# Redesigning a minibinder against a DUF4864 protein

The binder covers a surface made of strands and neighboring helices on a DUF4864 domain-containing protein from Hyphomicrobiales. This surface mixes hydrophobic side chains with polar and charged ones. Every structure and binding outcome here is a computer prediction, not a measurement.

Target sequence: MWEVNMDNAASRRMFLMAAACLLATPLSAQETPDMTGAQSAIKGQLEAFLADDAKGAYAYAAPNIKRLFPTVERFMSMVEQGYQPVRRPSSYSFGQSIPMAGDTVLQEVLLVDGDGKGWKAIYRMQRQPDGTWKIAGVSLKAADLPTA

Starting binder, 85 residues: MDIEKLGNYDEEEKAAIYAMDATQDMQEEFEAEVAELEEEGKATKEEKQKVYDKLSKKYMKKMPKPLQRKKLPEFLMFILHPLLQ

Computed backbone of the complex, before any changes:
């Protein structure tokens, strides 16, 4: 039987929810207008987190995440316990996008937290039947981001 | 999941991507089995735990060997523990 006690912060950082957006034609790599709905959803959630709009951030969670964290309060508690780089990023940029089966995209996001530390997130994005994109999972790992 | 598309990620990152996919699959299977128990009036805490343990073993056996050594089952238990409440 697997142990369910998860006091290990590193374990929680492997699973995270977050959002940002991709709209309009890109003019620069970091702040490009949305080219895909998945990036736009990621941007939207990150902006909601920074605006302290917990309900807005929760709206970007996919149905499977909402079933695991069925209230805004439980969702926000999970984010605040282990995902501060997503909760309050100082900056972010989009990296590699990889389309997968099942209306799924893996989207890399390079984040800098409020202490200047770099992180690499991988978002599991799912396109919904209505054509919108939601966040179905996130892994988060400390990273030495390129300075150039 | 086509792991070969993930060539730019290191082994820890690949394990996390696989774990995210497996976690969603396990969650859906757990919810379906519990719904059957609920329809039969058998959805006790003990019966849900048995489903959880069975599915944890099932999804652990599907993990690539490197993923099994990285405590990914512990991540699955952490993420899916809310389903037992």
């Amino acid at each position: 039987m697997w142990e369910v006690n998860m006091d290990n912060a590193a374990s929680r950082r492997m699973f995270l929810m977050a959002a940002a957006c991709l709209l309009a034609t890109p003019l620069s790599a970091q702040e490009t207008p949305d080219m895909t709905g998945a990036q736009s959803a990621i941007k939207g959630q990150l902006e909601a987190f920074l605006a302290d709009d917990a309900k807005g951030a929760y709206a970007y969670a996919a149905p499977n995440i909402k079933r695991l964290f069925p209230t805004v309060e439980r969702f926000m508690s999970m984010v605040e316990q282990g995902y501060q780089p997503v909760r309050r990023p100082s900056s972010y940029s989009f990296g590699q996008s990889i389309p997968m089966a099942g209306d799924t995209v893996l989207q890399e996001v390079l984040l800098v937290d409020g202490d200047g530390k770099g992180w690499k997130a991988i978002y599991r994005m799912q396109r919904q039947p209505d054509g919108t994109w939601k966040i179905a999972g996130v892994s988060l790992k400390a990273a030495d981001l390129p300075t150039a | 999941m086509d792991i070969e598309k993930l060539g730019n990620y290191d082994e820890e990152e690949k394990a996390a991507i696989y774990a995210m996919d497996a976690t969603q699959d396990m969650q859906e299977e757990f919810e379906a089995e519990v719904a059957e128990l609920e329809e039969e009036g058998k959805a006790t805490k003990e019966e849900k735990q048995k489903v959880y343990d069975k599915l944890s073993k099932k999804y652990m056996k599907k993990m690539p060997k490197p993923l099994q050594r990285k405590k990914l089952p512990e991540f699955l238990m952490f993420i899916l523990h809310p389903l037992l409440q």

Each variant is made from, and compared with, the parent, meaning the best design so far. Replacements are always in the binder, and target residues are identified as such.

## E28D and E74V

What follows from E28D in helix 2 with E74V in helix 4?

Result: The pair is predicted to weaken binding. Position 28 only grazes target R67 with either acid, and position 74 has no lasting contact. The binder moves, but these contacts do not explain the loss.

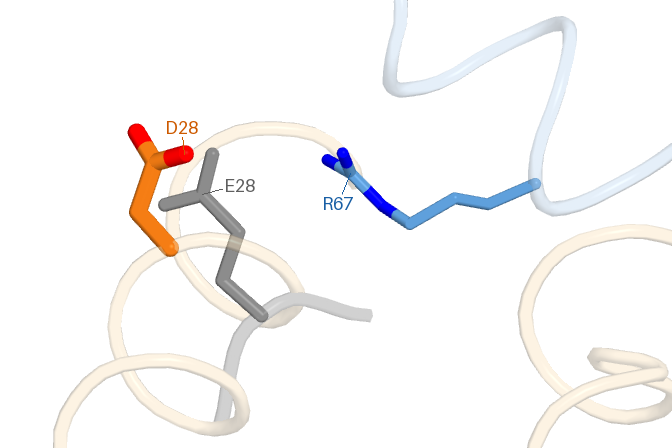
E28D near target R67, with the old side chain gray, the new one orange and target residues blue. The close-ups each come from a single predicted structure, whose polar contacts are dashed; some don't hold up in repeat predictions, and the text doesn't count them.

## E12Q and S56K

How does E12Q in helix 2 fare alongside S56K in helix 3?

Result: Predicted binding weakens sharply. E12 brushes target K141, whereas neutral Q12 does not, and position 56 stays uninvolved. As the binder shifts, M20 loses target I122, and Q27 and L83 lose their packing against target L68. Either replacement could be responsible.

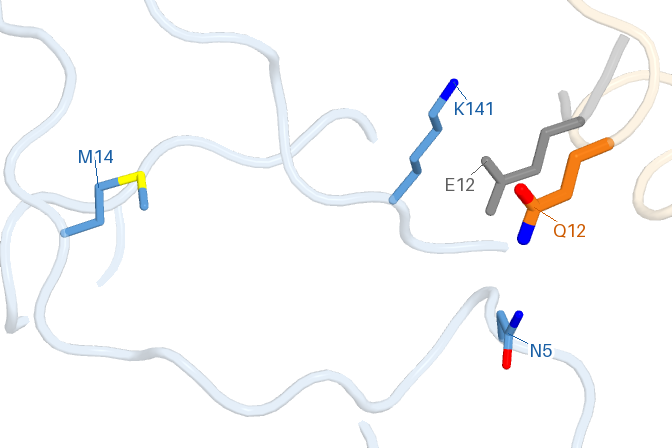
E12Q with target N5, M14 and K141.

## A19M

What does A19M, a longer side chain in helix 2, do?

Result: It is predicted to weaken binding. Neither residue holds a contact with the target. Y9 gains a hydrogen bond to target Q96 and F75 meets target Y83, so the contacts leave the decline unexplained.

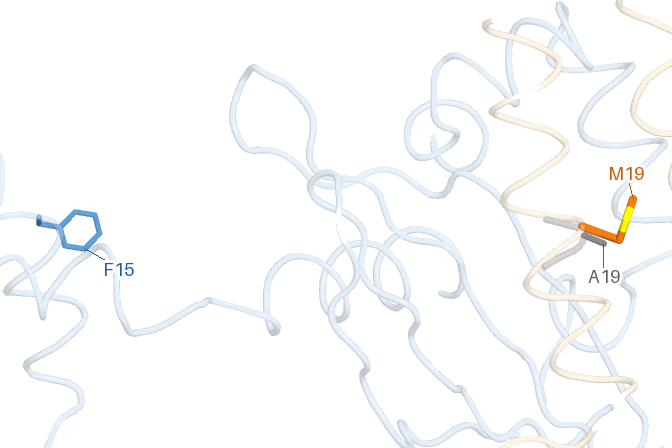
A19M with target F15.

## T23F and F78V

What happens with T23F in helix 2 and F78V in helix 4?

Result: Predicted binding is essentially unchanged, and the parent stays. In a shifted pose, F23 reaches target L68, which T23 did not, while position 78 has no stable contact in either form. The added hydrophobic contact brings no net gain in this pairing.

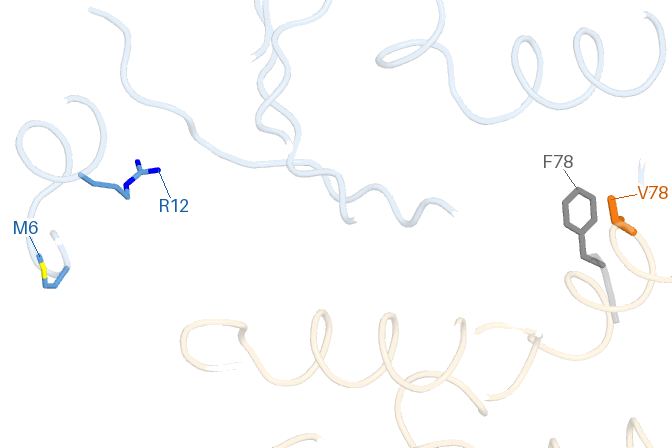
F78V with target M6 and R12.

## E13K

How does E13K, a charge reversal in helix 2, affect binding?

Result: The reversal is predicted to weaken binding. E13 forms salt bridges with target K120 and K141 and lies against target I122. K13 turns instead to target Q96 and I98, probably repelled by the lysines. The binder moves, and D10's bridge to target K141 also breaks.

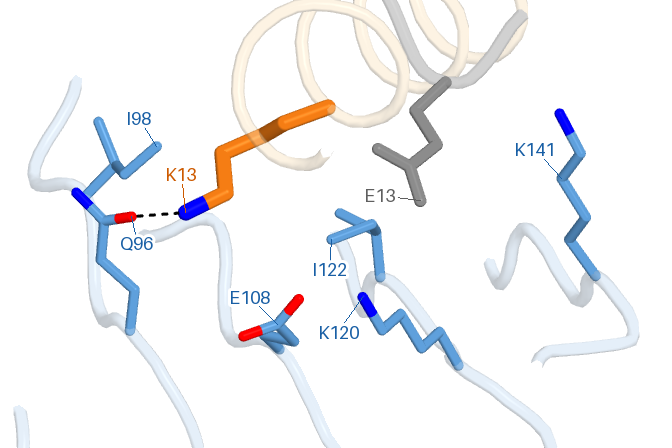
E13K with target Q96, I98, E108, K120, I122 and K141.

## D21E

What comes of lengthening an acid in helix 2 with D21E?

Result: D21E is predicted to strengthen binding and becomes the parent. D21 rests against target R124 and forms a salt bridge with it. E21 keeps only the packing, in an adjusted pose. The longer side chain may fit better, and the bridge appears dispensable.

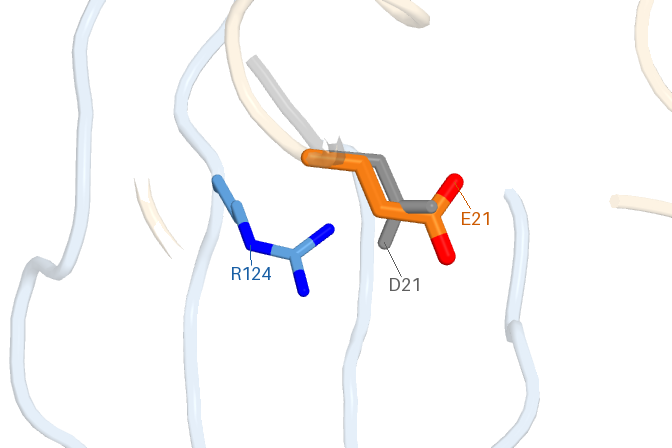
D21E beside target R124.

## Q27A and L83G

What if Q27A in helix 2 accompanies L83G in helix 4?

Result: Much weaker binding is predicted, with no reliable placement of the binder. In the parent, Q27 hydrogen-bonds to the backbone of target N64, and both Q27 and L83 lie against target L68. Trimming both plausibly strips this patch of support, though their shares cannot be separated.

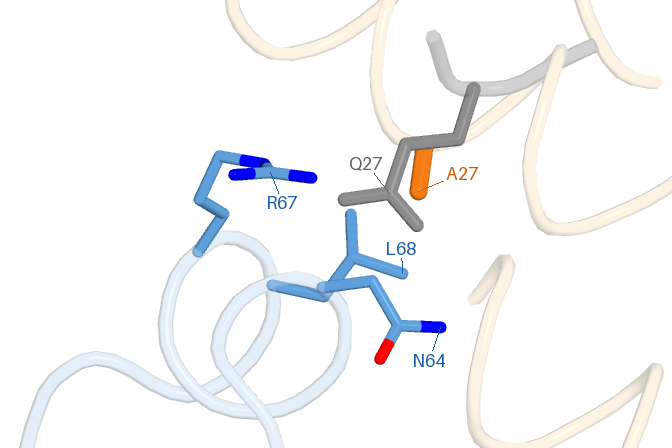
Q27A with target N64, R67 and L68.

## A19Y and F75M

How does the binder respond to A19Y in helix 2 with F75M in helix 4?

Result: Together they are predicted to weaken binding greatly, leaving the pose uncertain. A19 had no lasting contact, and F75 only skimmed target W2 and V4. Given A19M, bulk at position 19 may be unwelcome, but F75M could also contribute.

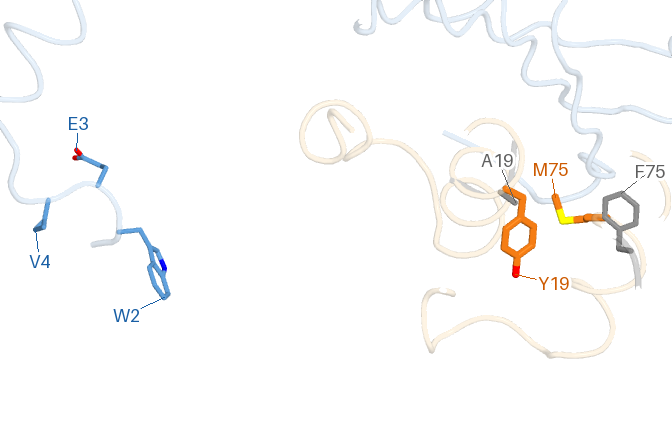
F75M, made together with A19Y, with target W2, E3 and V4.

## Y9F

What is the effect of Y9F, which removes a hydroxyl in the loop before helix 2?

Result: Predicted binding drops steeply, and no dependable pose emerges. Y9 sits against target I98 and I122. Phenylalanine would ordinarily suit such hydrophobic partners, so those contacts do not explain the loss.

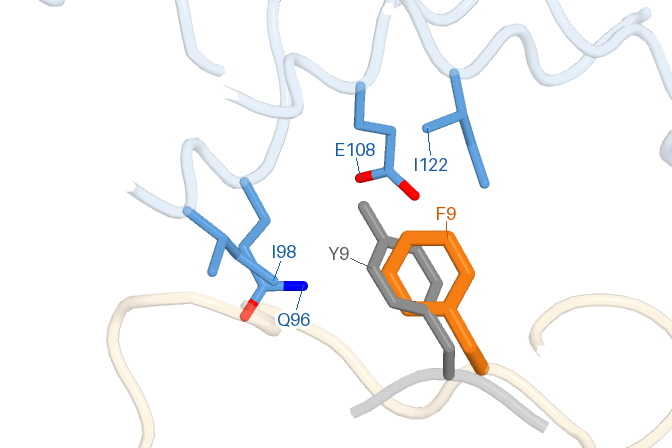
Y9F laid onto the parent's pose, with target Q96, I98, E108 and I122.

## L83F

How does the aromatic replacement L83F fare in helix 4?

Result: Weaker binding is predicted. L83 nestles against target L68, whereas F83 has no stable partner once the binder shifts. Leucine's branched shape probably fits here better than a flat ring.

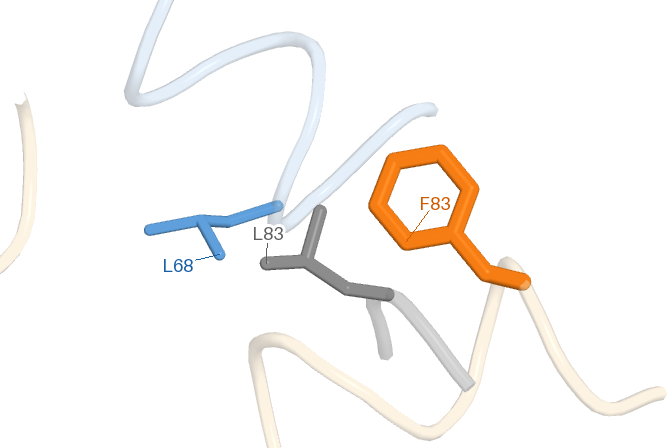
L83F beside target L68.

## E12M and F78L

What do E12M in helix 2 and F78L in helix 4 do together?

Result: They are predicted to weaken binding severely, and the binder cannot be placed with confidence. In this parent, E12 has no persistent contact and F78 touches target W2. Position 12 is again a suspect, but the pair cannot settle that.

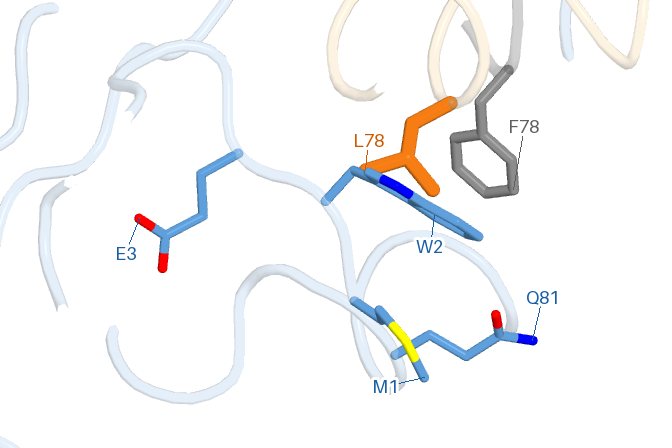
F78L laid onto the parent's pose, with target M1, W2, E3 and Q81.

## L6W and L72F

What follows from the larger side chains of L6W in helix 1 and L72F in helix 4?

Result: This variant is predicted to weaken binding. L6 grazes target I98 and L106, while W6 lies against target M100. Position 72 stays uninvolved. The binder moves and N8 loses its packing against target Q96, perhaps a cost of the added bulk.

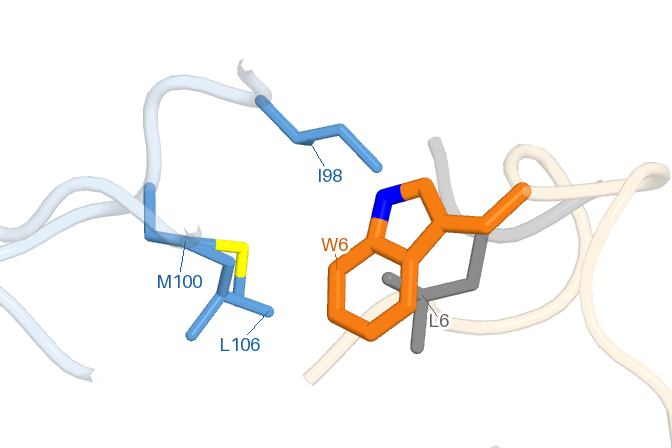
L6W with target I98, M100 and L106.

## E12I

What does E12I do by itself in helix 2?

Result: It is predicted to weaken binding greatly, with no trustworthy pose. E12 has no stable contact in the parent, so no lost contact explains this. Yet every variant removing this glutamate fares far worse, suggesting that its charge matters near the target's lysines or within the binder's helix.

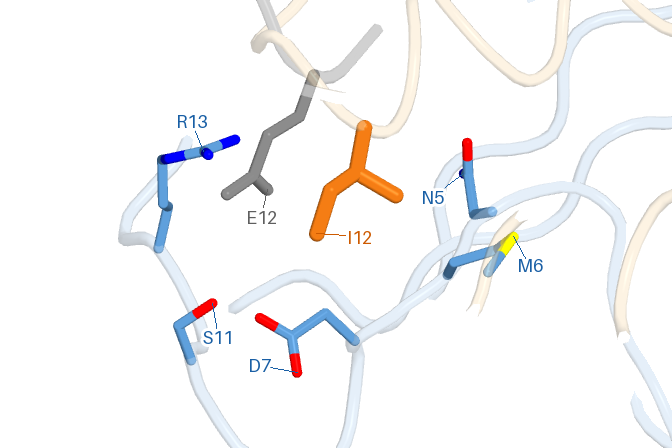
E12I laid onto the parent's pose, with target N5, M6, D7, S11 and R13.

## G7K and Y9F

What happens when G7K in helix 1 joins the loop replacement Y9F?

Result: The combination is predicted to strengthen binding and becomes the parent. F9 keeps tyrosine's contacts with target I98 and I122 and adds target Q96. In the altered pose, K5 and L6 meet target M100, and N8 hydrogen-bonds to target Q96 through backbone instead of side chain.

Y9F alone fared far worse in the same parent, so G7K makes the difference when F9 is present. Position 7 has no lasting target contact, but replacing flexible glycine may steady helix 1.

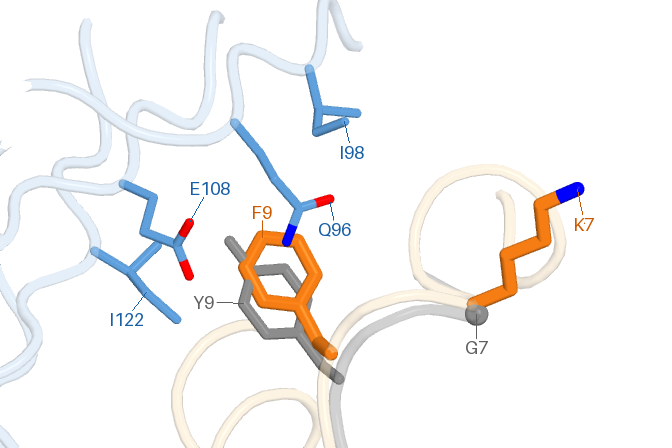
Y9F, made together with G7K, with target Q96, I98, E108 and I122.

## E13A

How does E13A, which removes an acid near target E108, affect binding?

Result: The replacement is predicted to weaken binding. It removes a like-charge pairing with target E108, but also the salt bridges to target K120 and K141, and A13 scarcely reaches target I122. The binder shifts, and D10 loses its bridge to target K141. New bridges from E12 to target K141 and E21 to target R124 evidently do not compensate.

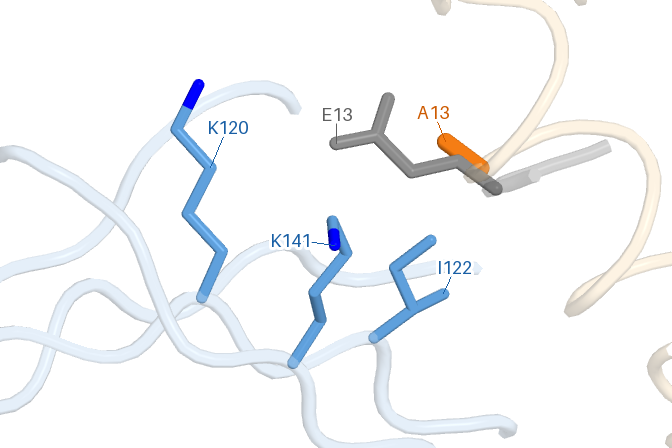
E13A with target K120, I122 and K141.

## E21K and P73K

What comes of E21K in helix 2 with P73K in helix 4?

Result: The pair is predicted to strengthen binding greatly and becomes the parent. K21 lies against target R124 as E21 did, despite the like charge, and position 73 has no stable contact. With the binder repositioned, F75 meets target S139, F78 meets target G82 and Q27 gains a hydrogen bond to target N64, while K5 leaves target M100. Removing proline may let helix 4 settle differently, but neither replacement is isolated.

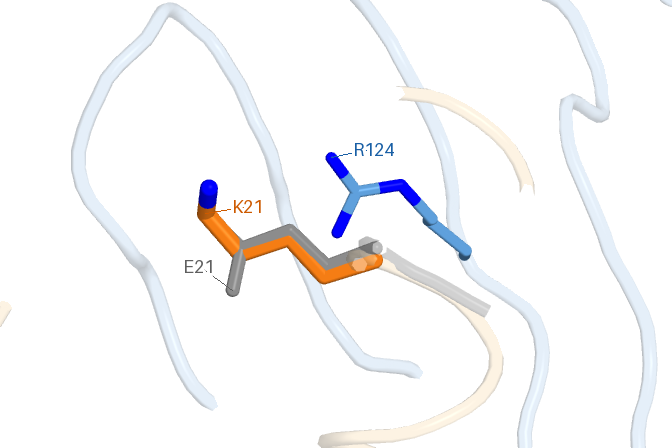
E21K beside target R124.

## D10Y and I17L

How does D10Y, in the loop before helix 2, fare with I17L in that helix?

Result: Predicted binding weakens drastically, and the binder adopts a different pose. D10's salt bridge to target K141 gives way to Y10 touching target R124. I17 lay against target L106 and I122, whereas L17 meets target I65. Either lost anchor could underlie the change.

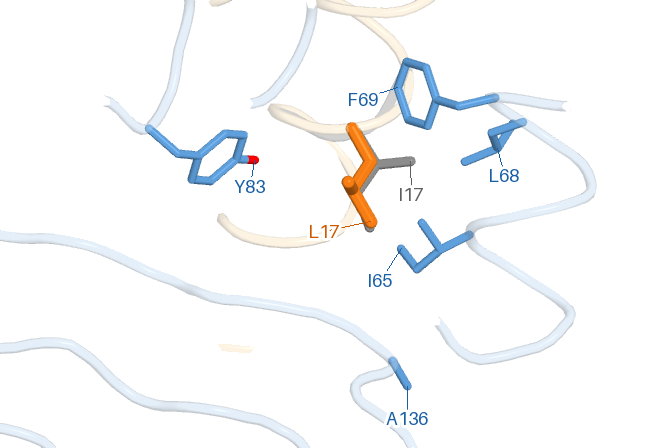
I17L with the old binder laid onto the new pose, showing target I65, L68, F69, Y83 and A136.

## The overall best design

The best design carries G7K, Y9F, D21K (by way of E21) and P73K. Its modelled interface is confident, and it is predicted to bind far more strongly than the starting binder.

Final binder: MDIEKLKNFDEEEKAAIYAMKATQDMQEEFEAEVAELEEEGKATKEEKQKVYDKLSKKYMKKMPKPLQRKKLKEFLMFILHPLLQ

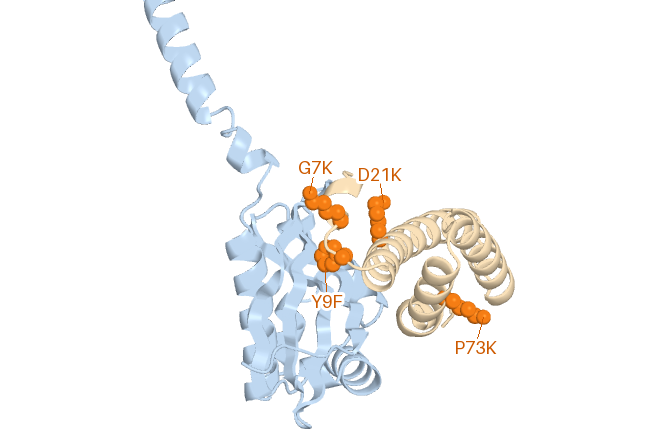
The final complex, with the target pale blue, the binder pale orange and side chains that differ from the start as orange spheres.

## What this target wants

On the target's strands, the predictions favor hydrophobic side chains bordered by acids. Binder F9, I17 and M20 gather around target I122, while D10 and E13 pair with target K141, and E13 also with target K120. Position 21 seems to need a long side chain against target R124 more than a salt bridge.

Along the target's helices, the best model uses binder Q27 to hydrogen-bond with target N64, E31 to pair with target R67, and L83 to fit against target L68. Binder F78 and I79 cover target M78. Of these positions, only 83 was changed alone.

The predictions favor keeping F9 together with K7, and K21 together with K73. They argue against removing the glutamate at binder position 12 or 13, enlarging A19, putting a ring at 83, or trimming Q27 and L83 together.